Recognizing a basic surface on the putative regulatory protein ENV51_05230

A surface rich in lysine and arginine poses a double problem for a binder. Each of these side chains ends in a positive charge that is costly to remove from water, yet carries it on a hydrocarbon stem that can be buried like any nonpolar group. The bacterial putative regulatory protein ENV51_05230 presents such a surface, spread over a helix and neighboring loops and strands. The binder here is an antibody Fv.

The target sequence, which may be one domain of the protein, is: MSSNNQLINVGFGNIVFASRIVAIAIPNSAPMKRFKEDARESGKLIDVTHGRRTRSIIITDSGHIILSAVQPETISQRIGLEASSL

The starting design is: VH: QVQLQQSGAELVRPGTSVKVSCKASGYTFTKYNIQWIKQRPGQGLEWIGVIDPKRGITDYNANFKGKATLTADKSSSIVYMQLSSLTSDDSAVYFCARSYRTGTQYLDYWGQGTTLTVSS VL: DVVMTQTPLSLPVSLGDQASISCSSSQSLVDDDDDNKLHWYLQKPGQSPKLLIYKASNRASGVPDRFSGSGSGTYFTLKISRVEAEDLGVYFCSQSWDLPITFGGGTKLEIK

Structure prediction before any mutation:
């Protein structure tokens, strides 16, 4: 909890606060498709893939959905590594 | 009237560098990507790379890393492609083309092409 | 890289004929939005390519309805119902499922 403002690179220098991440998912599931569609319709879809294939869907506590070309394991490792070094 | 106007034909010697320009008009320059495509005479199309002109973020085909460098000048709405260490294999027509910054990457408007001839 | 294979390489036709061009990919081009990231371009003689069809079946602005795209996954077809002189040139399919963007080898539509 002491690293609430930890910053995570989610590709191409795009940064998110780790404390604002609710879940990290793969793109090809029916629930994620619905979440992505809902976010697009409400103007809360943030695509930072820059033309690369989406590898992660990052769900934030504000309801924003971030599409990242970084693998979910890599994002999880970045969060987990920071948490273990606390 | 979306338009991509490329610089004129170039005749250059091997081992030199060249810079091709692509001037965008008729749309908000920073809201779209510019992609570059190579076409040898009588040949197919080969993707070189893409630039997001808002942040200068680039990505390259592995075949063109170290060969091509993409830059953008937001104040003039121009994208540049520099090709270095030119050889005869670089002789081709080069196109710039526009795509959306997000979502599906298809090339909705193309420049007229710039012919590069590398000869001794 | 995704390999795109286009057939035929040359398609001789008479004006008014129907034409059909095939494009296959080394892997599925369906994305997580169920869109097929397959696009068609026409390069008329002496011109730059122009977008005809995006996402397999959507005609670009100004493209006549005699052009239609179909297919899904790994196999796609472009059809021209009645070929006109202005349709002559080289047709390319292209994928944007991932970078690098790759193109088919082209199909030259020409008069018999």
């Amino acid at each position: 909890m002491s690293s609430n403002n930890q910053l995570i690179n989610v590709g191409f220098g795009n940064i998110v606060f780790a404390s604002r991440i609710v879940a990290i998912a793969i793109p090809n599931s029916a629930p994620m498709k619905r979440f992505k569609e809902d976010a697009r319709e409400s103007g809360k879809l943030i695509d930072v893939t820059h033309g690369r294939r989406t590898r992660s869907i990052i769900i934030t506590d504000s309801g924003h959905i971030i599409l990242s070309a970084v693998q979910p394991e890599t994002i999880s490792q970045r969060i987990g590594l920071e948490a273990s070094s606390l | 009237q979306v338009q991509l106007q490329q610089s004129g034909a170039e005749l250059v010697r091997p081992g030199t560098s060249v810079k091709v320009s692509c001037k965008a008009s008729g749309y908000t320059f920073t809201k779209y990507n510019i992609q570059w495509i190579k076409q040898r005479p009588g040949q197919g199309l080969e993707w070189i790379g893409v630039i997001d002109p808002k942040r200068g973020i680039t990505d390259y085909n592995a075949n063109f890393k170290g060969k091509a460098t993409l830059t953008a000048d937001k104040s003039s709405s121009i994208v540049y492609m520099q090709l270095s260490s030119l050889t005869s294999d670089d002789s081709a027509v080069y196109f710039c083309a526009r795509s959306y910054r997000t979502g599906t990457q298809y090339l909705d408007y193309w420049g007229q092409g710039t012919t590069l001839t590398v000869s001794s | 890289d995704v390999v795109m294979t286009q057939t035929p390489l040359s398609l001789p036709v008479s004006l008014g004929d129907q034409a059909s061009i095939s494009c296959s990919s080394s892997q599925s081009l369906v994305d997580d939005d169920d869109d097929n990231k397959l696009h068609w371009y026409l390069q008329k003689p002496g011109q730059s390519p122009k977008l005809l069809i995006y996402k397999a079946s959507n005609r670009a602005s100004g493209v006549p309805d005699r052009f239609s795209g179909s297919g899904s996954g790994t196999y796609f077809t472009l059809k021209i119902s009645r070929v006109e002189a202005e349709d002559l040139g080289v047709y390319f399919c292209s994928q944007s499922w991932d970078l690098p963007i790759t193109f088919g080898g082209g199909t030259k539509l020409e008069i018999k």

All structures here are predictions, and every verdict on binding is computed from them rather than measured. Residues are numbered sequentially along each chain, not by an antibody scheme, and binder residues are marked VH or VL.

In the starting model, VL Asp32, Asp33 and Asp34 in CDR-L1 face the target helix that carries Lys33, Lys36 and Arg40. CDR-L3 meets the target's Gly51, Arg52, Arg53 and Arg55. CDR-H2 reaches target Phe12, Asn14, His50 and Arg52, while CDR-H3 lies against target Asp47 and Gly51.

The first variant, VH G103D in CDR-H3, ranks worse than the starting design. The glycine only grazes target Asp47, and with aspartate in its place the complex cannot be modelled reliably. Repulsion between the carboxylates is one possible cause, and lack of room is another.

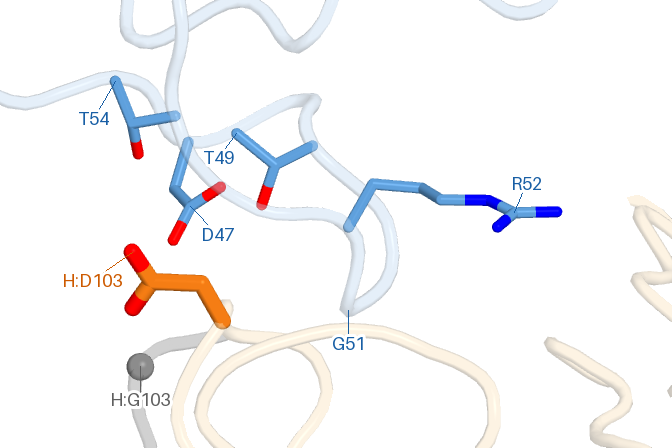
VH G103D is overlaid on the earlier pose near target Asp47, Thr49 and Gly51, with the old residue in gray, the new side chain in orange and target residues in blue. These views use one predicted model apiece and draw its polar contacts as dashes; the text goes by what most predictions agree on, which may be fewer bonds.

With VL D34E, computed binding goes down. The original aspartate forms a salt bridge with target Lys33, whereas the glutamate variant has no dependable placement. Since the charge is unchanged, the extra methylene may misplace the carboxylate or disturb CDR-L1.

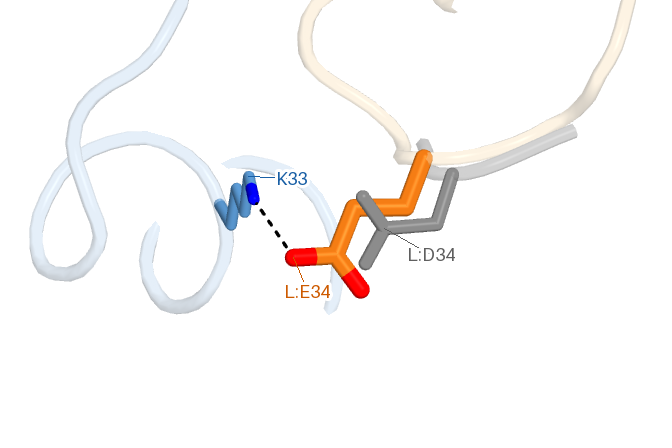
VL D34E is shown beside target Lys33.

VH G103L ranks worse than the starting design. The glycine's faint contact with target Asp47 again gives way to an uncertain complex. Leucine is neutral, so charge repulsion cannot explain both results at this position. More likely the loop needs the small size or backbone freedom of glycine.

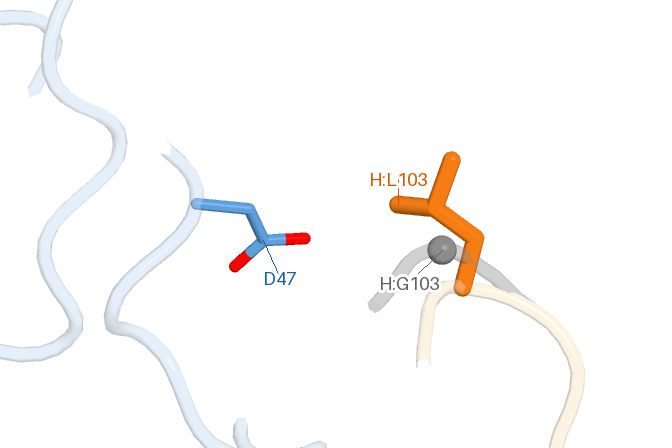
VH G103L appears next to target Asp47.

The next variant combines VH D59G with VL L99W, and computed binding goes up. In CDR-H2, VH Asp59 gives up a salt bridge to target Arg52, and the glycine makes no lasting contact. In CDR-L3, VL Leu99 lies against target Gly51 and Arg52, with a backbone hydrogen bond to the latter, while the tryptophan spans Arg52 and Phe12. An indole suits such neighbors, since its broad face can meet either an aromatic ring or a guanidinium group.

Elsewhere, VH Asp52 gains a hydrogen bond to target His50, and VL Asp98 gains a salt bridge to target Arg53. The glycine may make room for the larger ring, but this variant cannot divide the credit. Both substitutions are carried forward.

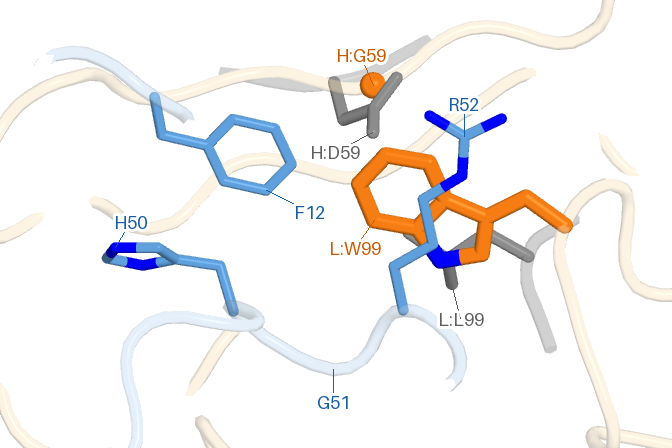
VL L99W and VH D59G are shown with target Phe12, His50, Gly51 and Arg52.

Against this new best design so far, VL D33Q ranks worse. The aspartate at this stage pairs with target Lys36, while glutamine only brushes Lys36 and Arg40. The amide appears to surrender an ionic contact without supplying much in return.

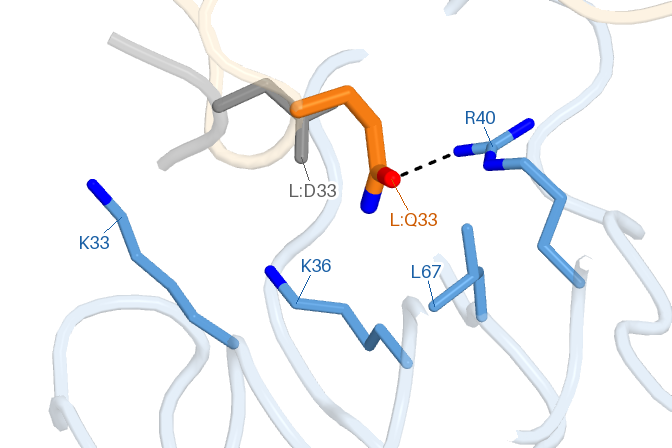
VL D33Q is drawn among target Lys33, Lys36, Arg40 and Leu67.

When VH R55I and VH I57R are made together in CDR-H2, computed binding goes down sharply. Beforehand, VH Arg55 hydrogen-bonds to target Asn14, and VH Ile57 rests on target Phe12 and His50. Afterward there is no trustworthy arrangement to inspect. The exchange removes a hydrogen-bond donor and puts a charge where a nonpolar group meets rings, and either could be costly.

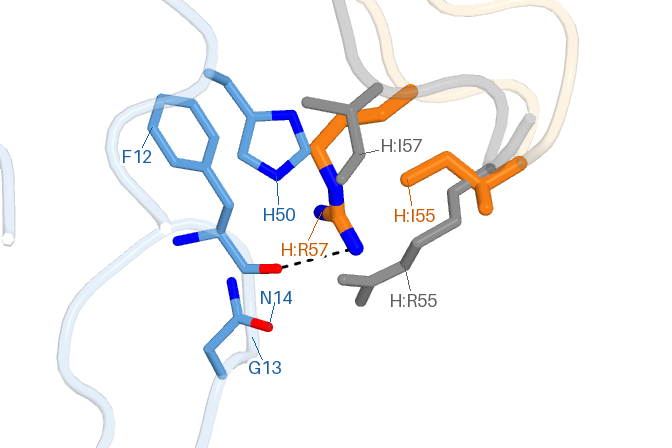
VH I57R and VH R55I appear with target Phe12, Gly13, Asn14 and His50.

The pair VL D32G and VL W99Y ranks far worse. VL Asp32 normally sits against target Pro27 and forms a salt bridge with Lys36, while VL Trp99 covers target Phe12 and Arg52. The variant's binding mode is unresolved. Glycine cannot keep the salt bridge and tyrosine offers a smaller ring, so both may contribute.

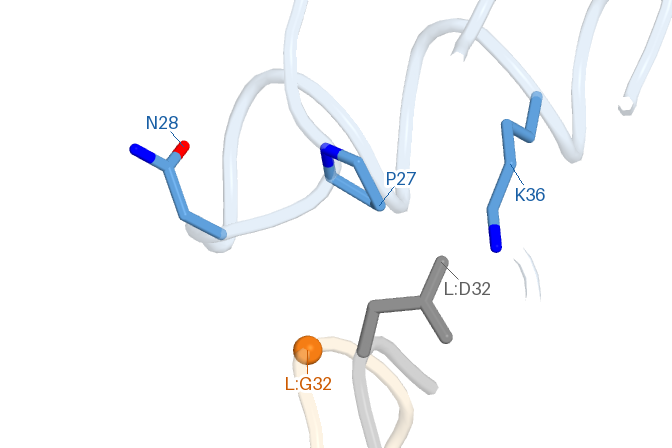
VL D32G is superimposed on the earlier pose beside target Pro27, Asn28 and Lys36.

Computed binding goes far down with VH N33Y and VL W99K. VH Asn33, in CDR-H1, has only marginal contact with target His50, and the variant cannot be placed with confidence. Lysine would replace the indole with a positive charge beside target Arg52, a plausible penalty, although crowding by the new tyrosine cannot be excluded.

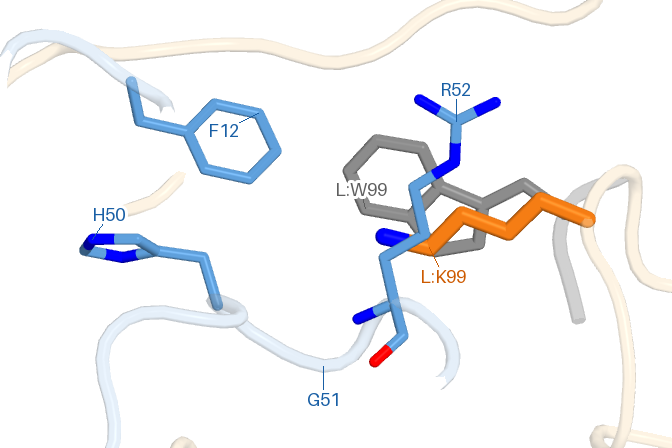
VL W99K is laid over the earlier pose with target Phe12, His50, Gly51 and Arg52.

A variant carrying VH R55M and VL D33R ranks worse. Methionine loses the hydrogen bond to target Asn14 and finds no stable partner. VL Arg33 abandons the salt bridge to target Lys36 and lies along Arg40, bringing like charges together. The losses extend to the contacts of VH Asp52 with target His50, VH Thr102 with target Asp47, and VL Asp32 with target Pro27, which suggests a shift across the interface.

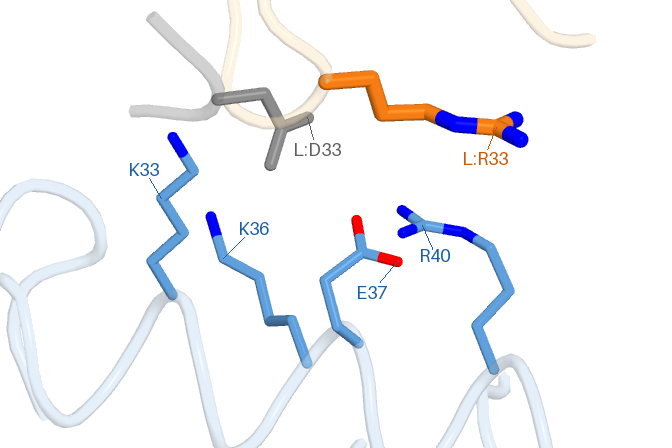
VL D33R is shown facing target Lys33, Lys36, Glu37 and Arg40.

On its own, VL W99M ranks far worse than the best design so far. Methionine touches target Gly51 and Arg52, much as the original leucine does, but lacks the tryptophan's contact with Phe12. This variant isolates the position and suggests that a flexible hydrophobic chain cannot stand in for a broad ring reaching both Phe12 and Arg52.

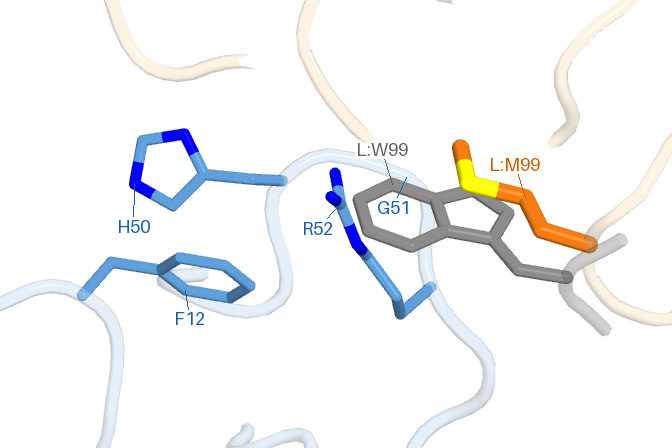
VL W99M is drawn with target Phe12, His50, Gly51 and Arg52.

The single substitution VL D98Q sends computed binding steeply down. This CDR-L3 aspartate forms salt bridges with target Arg52, Arg53 and Arg55, and it also lies against Arg53 and hydrogen-bonds to its backbone. No reliable complex emerges with glutamine. A short carboxylate seems well matched to this arginine cluster, whose charge a longer, neutral amide cannot offset.

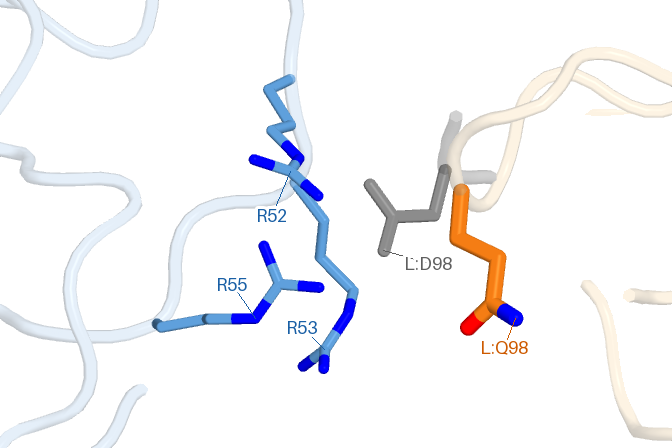
VL D98Q is overlaid on the earlier pose among target Arg52, Arg53 and Arg55.

With VL D33W and VL D34Y together, the design ranks better. The aspartates' salt bridges to target Lys36 and Lys33 give way to broader packing. VL Trp33 lies across target Lys36, Glu37, Arg40 and Leu45, and VL Tyr34 rests on target Ser29 and Lys33. VL Asp32 also gains a backbone hydrogen bond to target Lys36.

Exposed salt bridges often yield little net energy because water competes for both partners. The rings may do better by covering the hydrocarbon stems of the helix side chains, though their separate shares are unknown. Both substitutions join the best design so far.

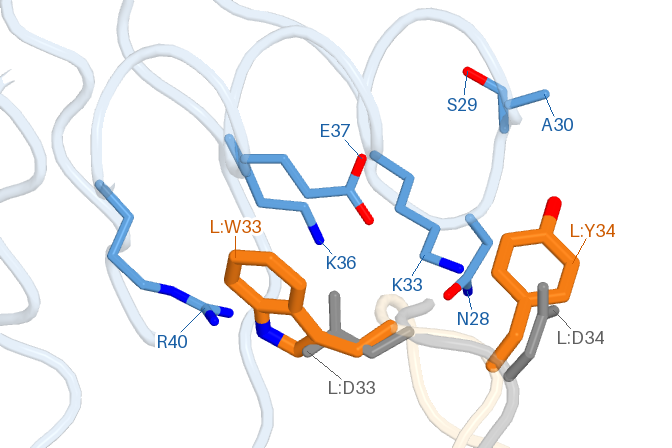
VL D33W and VL D34Y appear with target residues including Ser29, Lys33, Lys36, Glu37 and Arg40.

Combining VL D32A with VL D98N gives a variant that ranks far worse. The former aspartate engages target Pro27 and Lys36 and the latter the arginine cluster, and without them the prediction settles on no clear orientation. Asparagine keeps roughly the shape of aspartate, which points toward lost charge as a cause, but the alanine could also account for the drop.

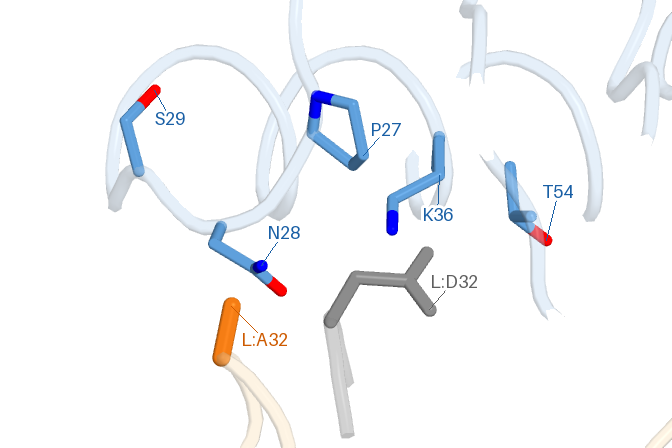
VL D32A is placed on the earlier pose near target Pro27, Asn28, Ser29 and Lys36.

For VH G103N with VL D32N, computed binding goes down by a large margin. VL Asn32 keeps the contact with target Pro27 and the backbone hydrogen bond to Lys36, but loses the salt bridge. VH Asn103 skims target Arg40 and Gly51 instead of Asp47, and VL Tyr34 leaves target Ser29. The missing charge may matter, but other replacements of VH Gly103 are harmful by themselves, so the cause remains ambiguous.

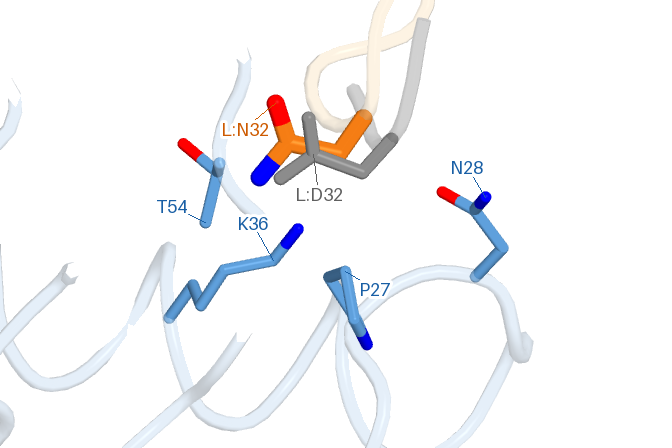
VL D32N is shown with target Pro27, Asn28, Lys36 and Thr54.

VH R101K together with VL W99P ranks far worse. VH Arg101, in CDR-H3, has only glancing contact with target His50 and Gly51, and the variant yields no credible geometry. Proline removes the indole from target Phe12 and Arg52 and constrains the CDR-L3 backbone. That is a likely explanation, although the lysine is not tested separately.

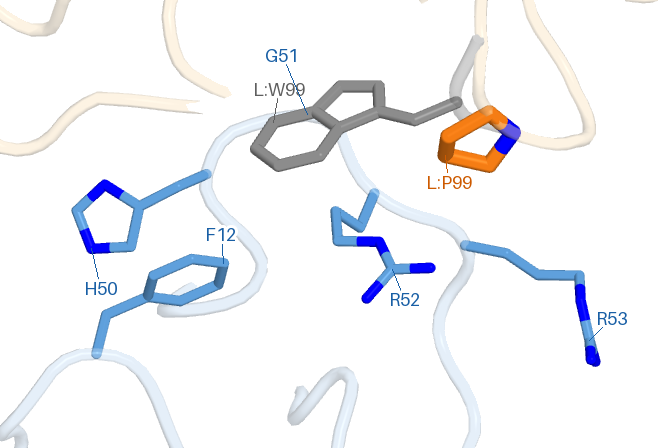
VL W99P is superimposed on the earlier pose with target Phe12 and His50 through Arg53.

When VL W33Y accompanies VL D98N, computed binding goes down heavily. The old contacts with the target helix and arginine cluster cannot be compared with new ones, because the variant's position is too uncertain. Tyrosine may cover less of the helix, but the result also fits the pattern that every variant lacking the carboxylate at VL 98 ranks far worse.

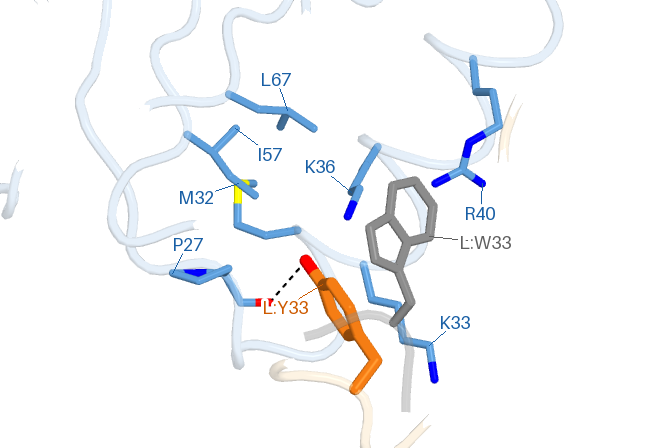
VL W33Y is drawn among target residues including Pro27, Lys33, Lys36 and Arg40.

With VL K37D in CDR-L1, computed binding goes up. Neither the lysine nor the aspartate holds a persistent contact with the target, so direct contacts do not explain the gain. Elsewhere, VH Arg101 acquires a hydrogen bond from its backbone to that of target Gly51. Reversing the charge may improve long-range attraction to the basic surface or adjust the neighboring loops. The substitution is kept.

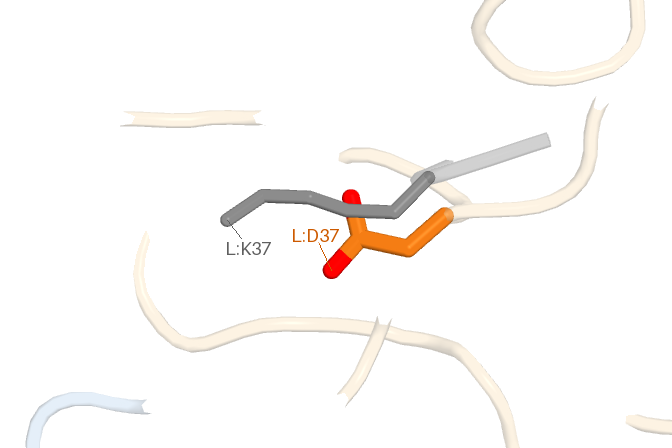
VL K37D is shown alone, with no target residue near enough to draw.

VL W97Y in CDR-L3 leaves computed binding about the same. Tryptophan and tyrosine both lie against target Arg53, so either ring seems adequate here. The best design so far retains its tryptophan.

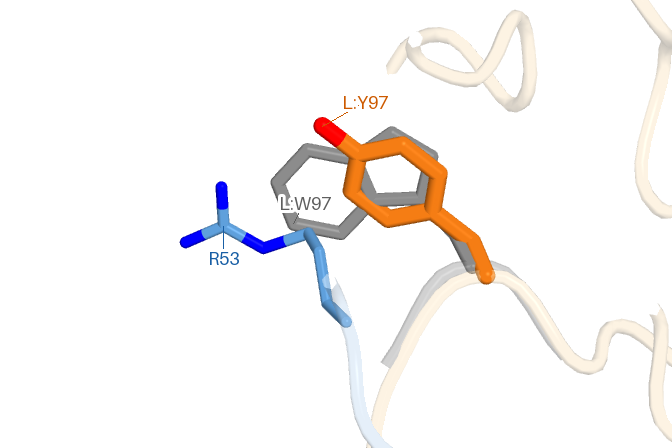
VL W97Y appears beside target Arg53.

The overall best design carries VH D59G with VL D33W, D34Y, K37D and L99W. It ranks far better than the start, and its interface is predicted with confidence. In this model VL Tyr34 also rests on target Ala30 and hydrogen-bonds to its backbone, and VL Trp99 touches target Gly51 as well as Phe12 and Arg52.

Its sequence is: VH: QVQLQQSGAELVRPGTSVKVSCKASGYTFTKYNIQWIKQRPGQGLEWIGVIDPKRGITGYNANFKGKATLTADKSSSIVYMQLSSLTSDDSAVYFCARSYRTGTQYLDYWGQGTTLTVSS VL: DVVMTQTPLSLPVSLGDQASISCSSSQSLVDDWYDNDLHWYLQKPGQSPKLLIYKASNRASGVPDRFSGSGSGTYFTLKISRVEAEDLGVYFCSQSWDWPITFGGGTKLEIK

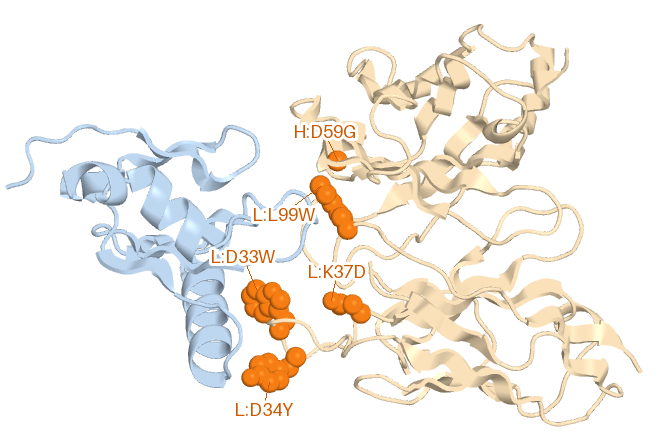
The whole final complex is shown with the target in pale blue, the binder in pale orange and the side chains that differ from the start as orange spheres.

For this target, the predictions favor well-placed carboxylates surrounded by aromatic rings. The clearest preferences are aspartate at VL 98, facing target Arg53 and Arg55, and tryptophan at VL 99, spanning target Phe12 and Arg52, with glycine at VH 59 as its untested-alone companion. VL 97 accepts tryptophan or tyrosine. Along the target helix, tryptophan and tyrosine at VL 33 and 34 are jointly preferred to aspartates, while the nearby VL 37 favors aspartate over lysine. Evidence from paired substitutions also supports keeping VL Asp32 against target Lys36, the hydrogen-bonding VH Arg55 at target Asn14, and the nonpolar VH Ile57 on target Phe12 and His50.

The predictions disfavor adding a side chain at VH Gly103, neutralizing VL Asp98, shrinking VL Trp99 and, less certainly, placing positive charge beside the target's arginines. Modelled binding is best when the binder pairs with some of this surface's charges and lays broad rings over the side chains around them.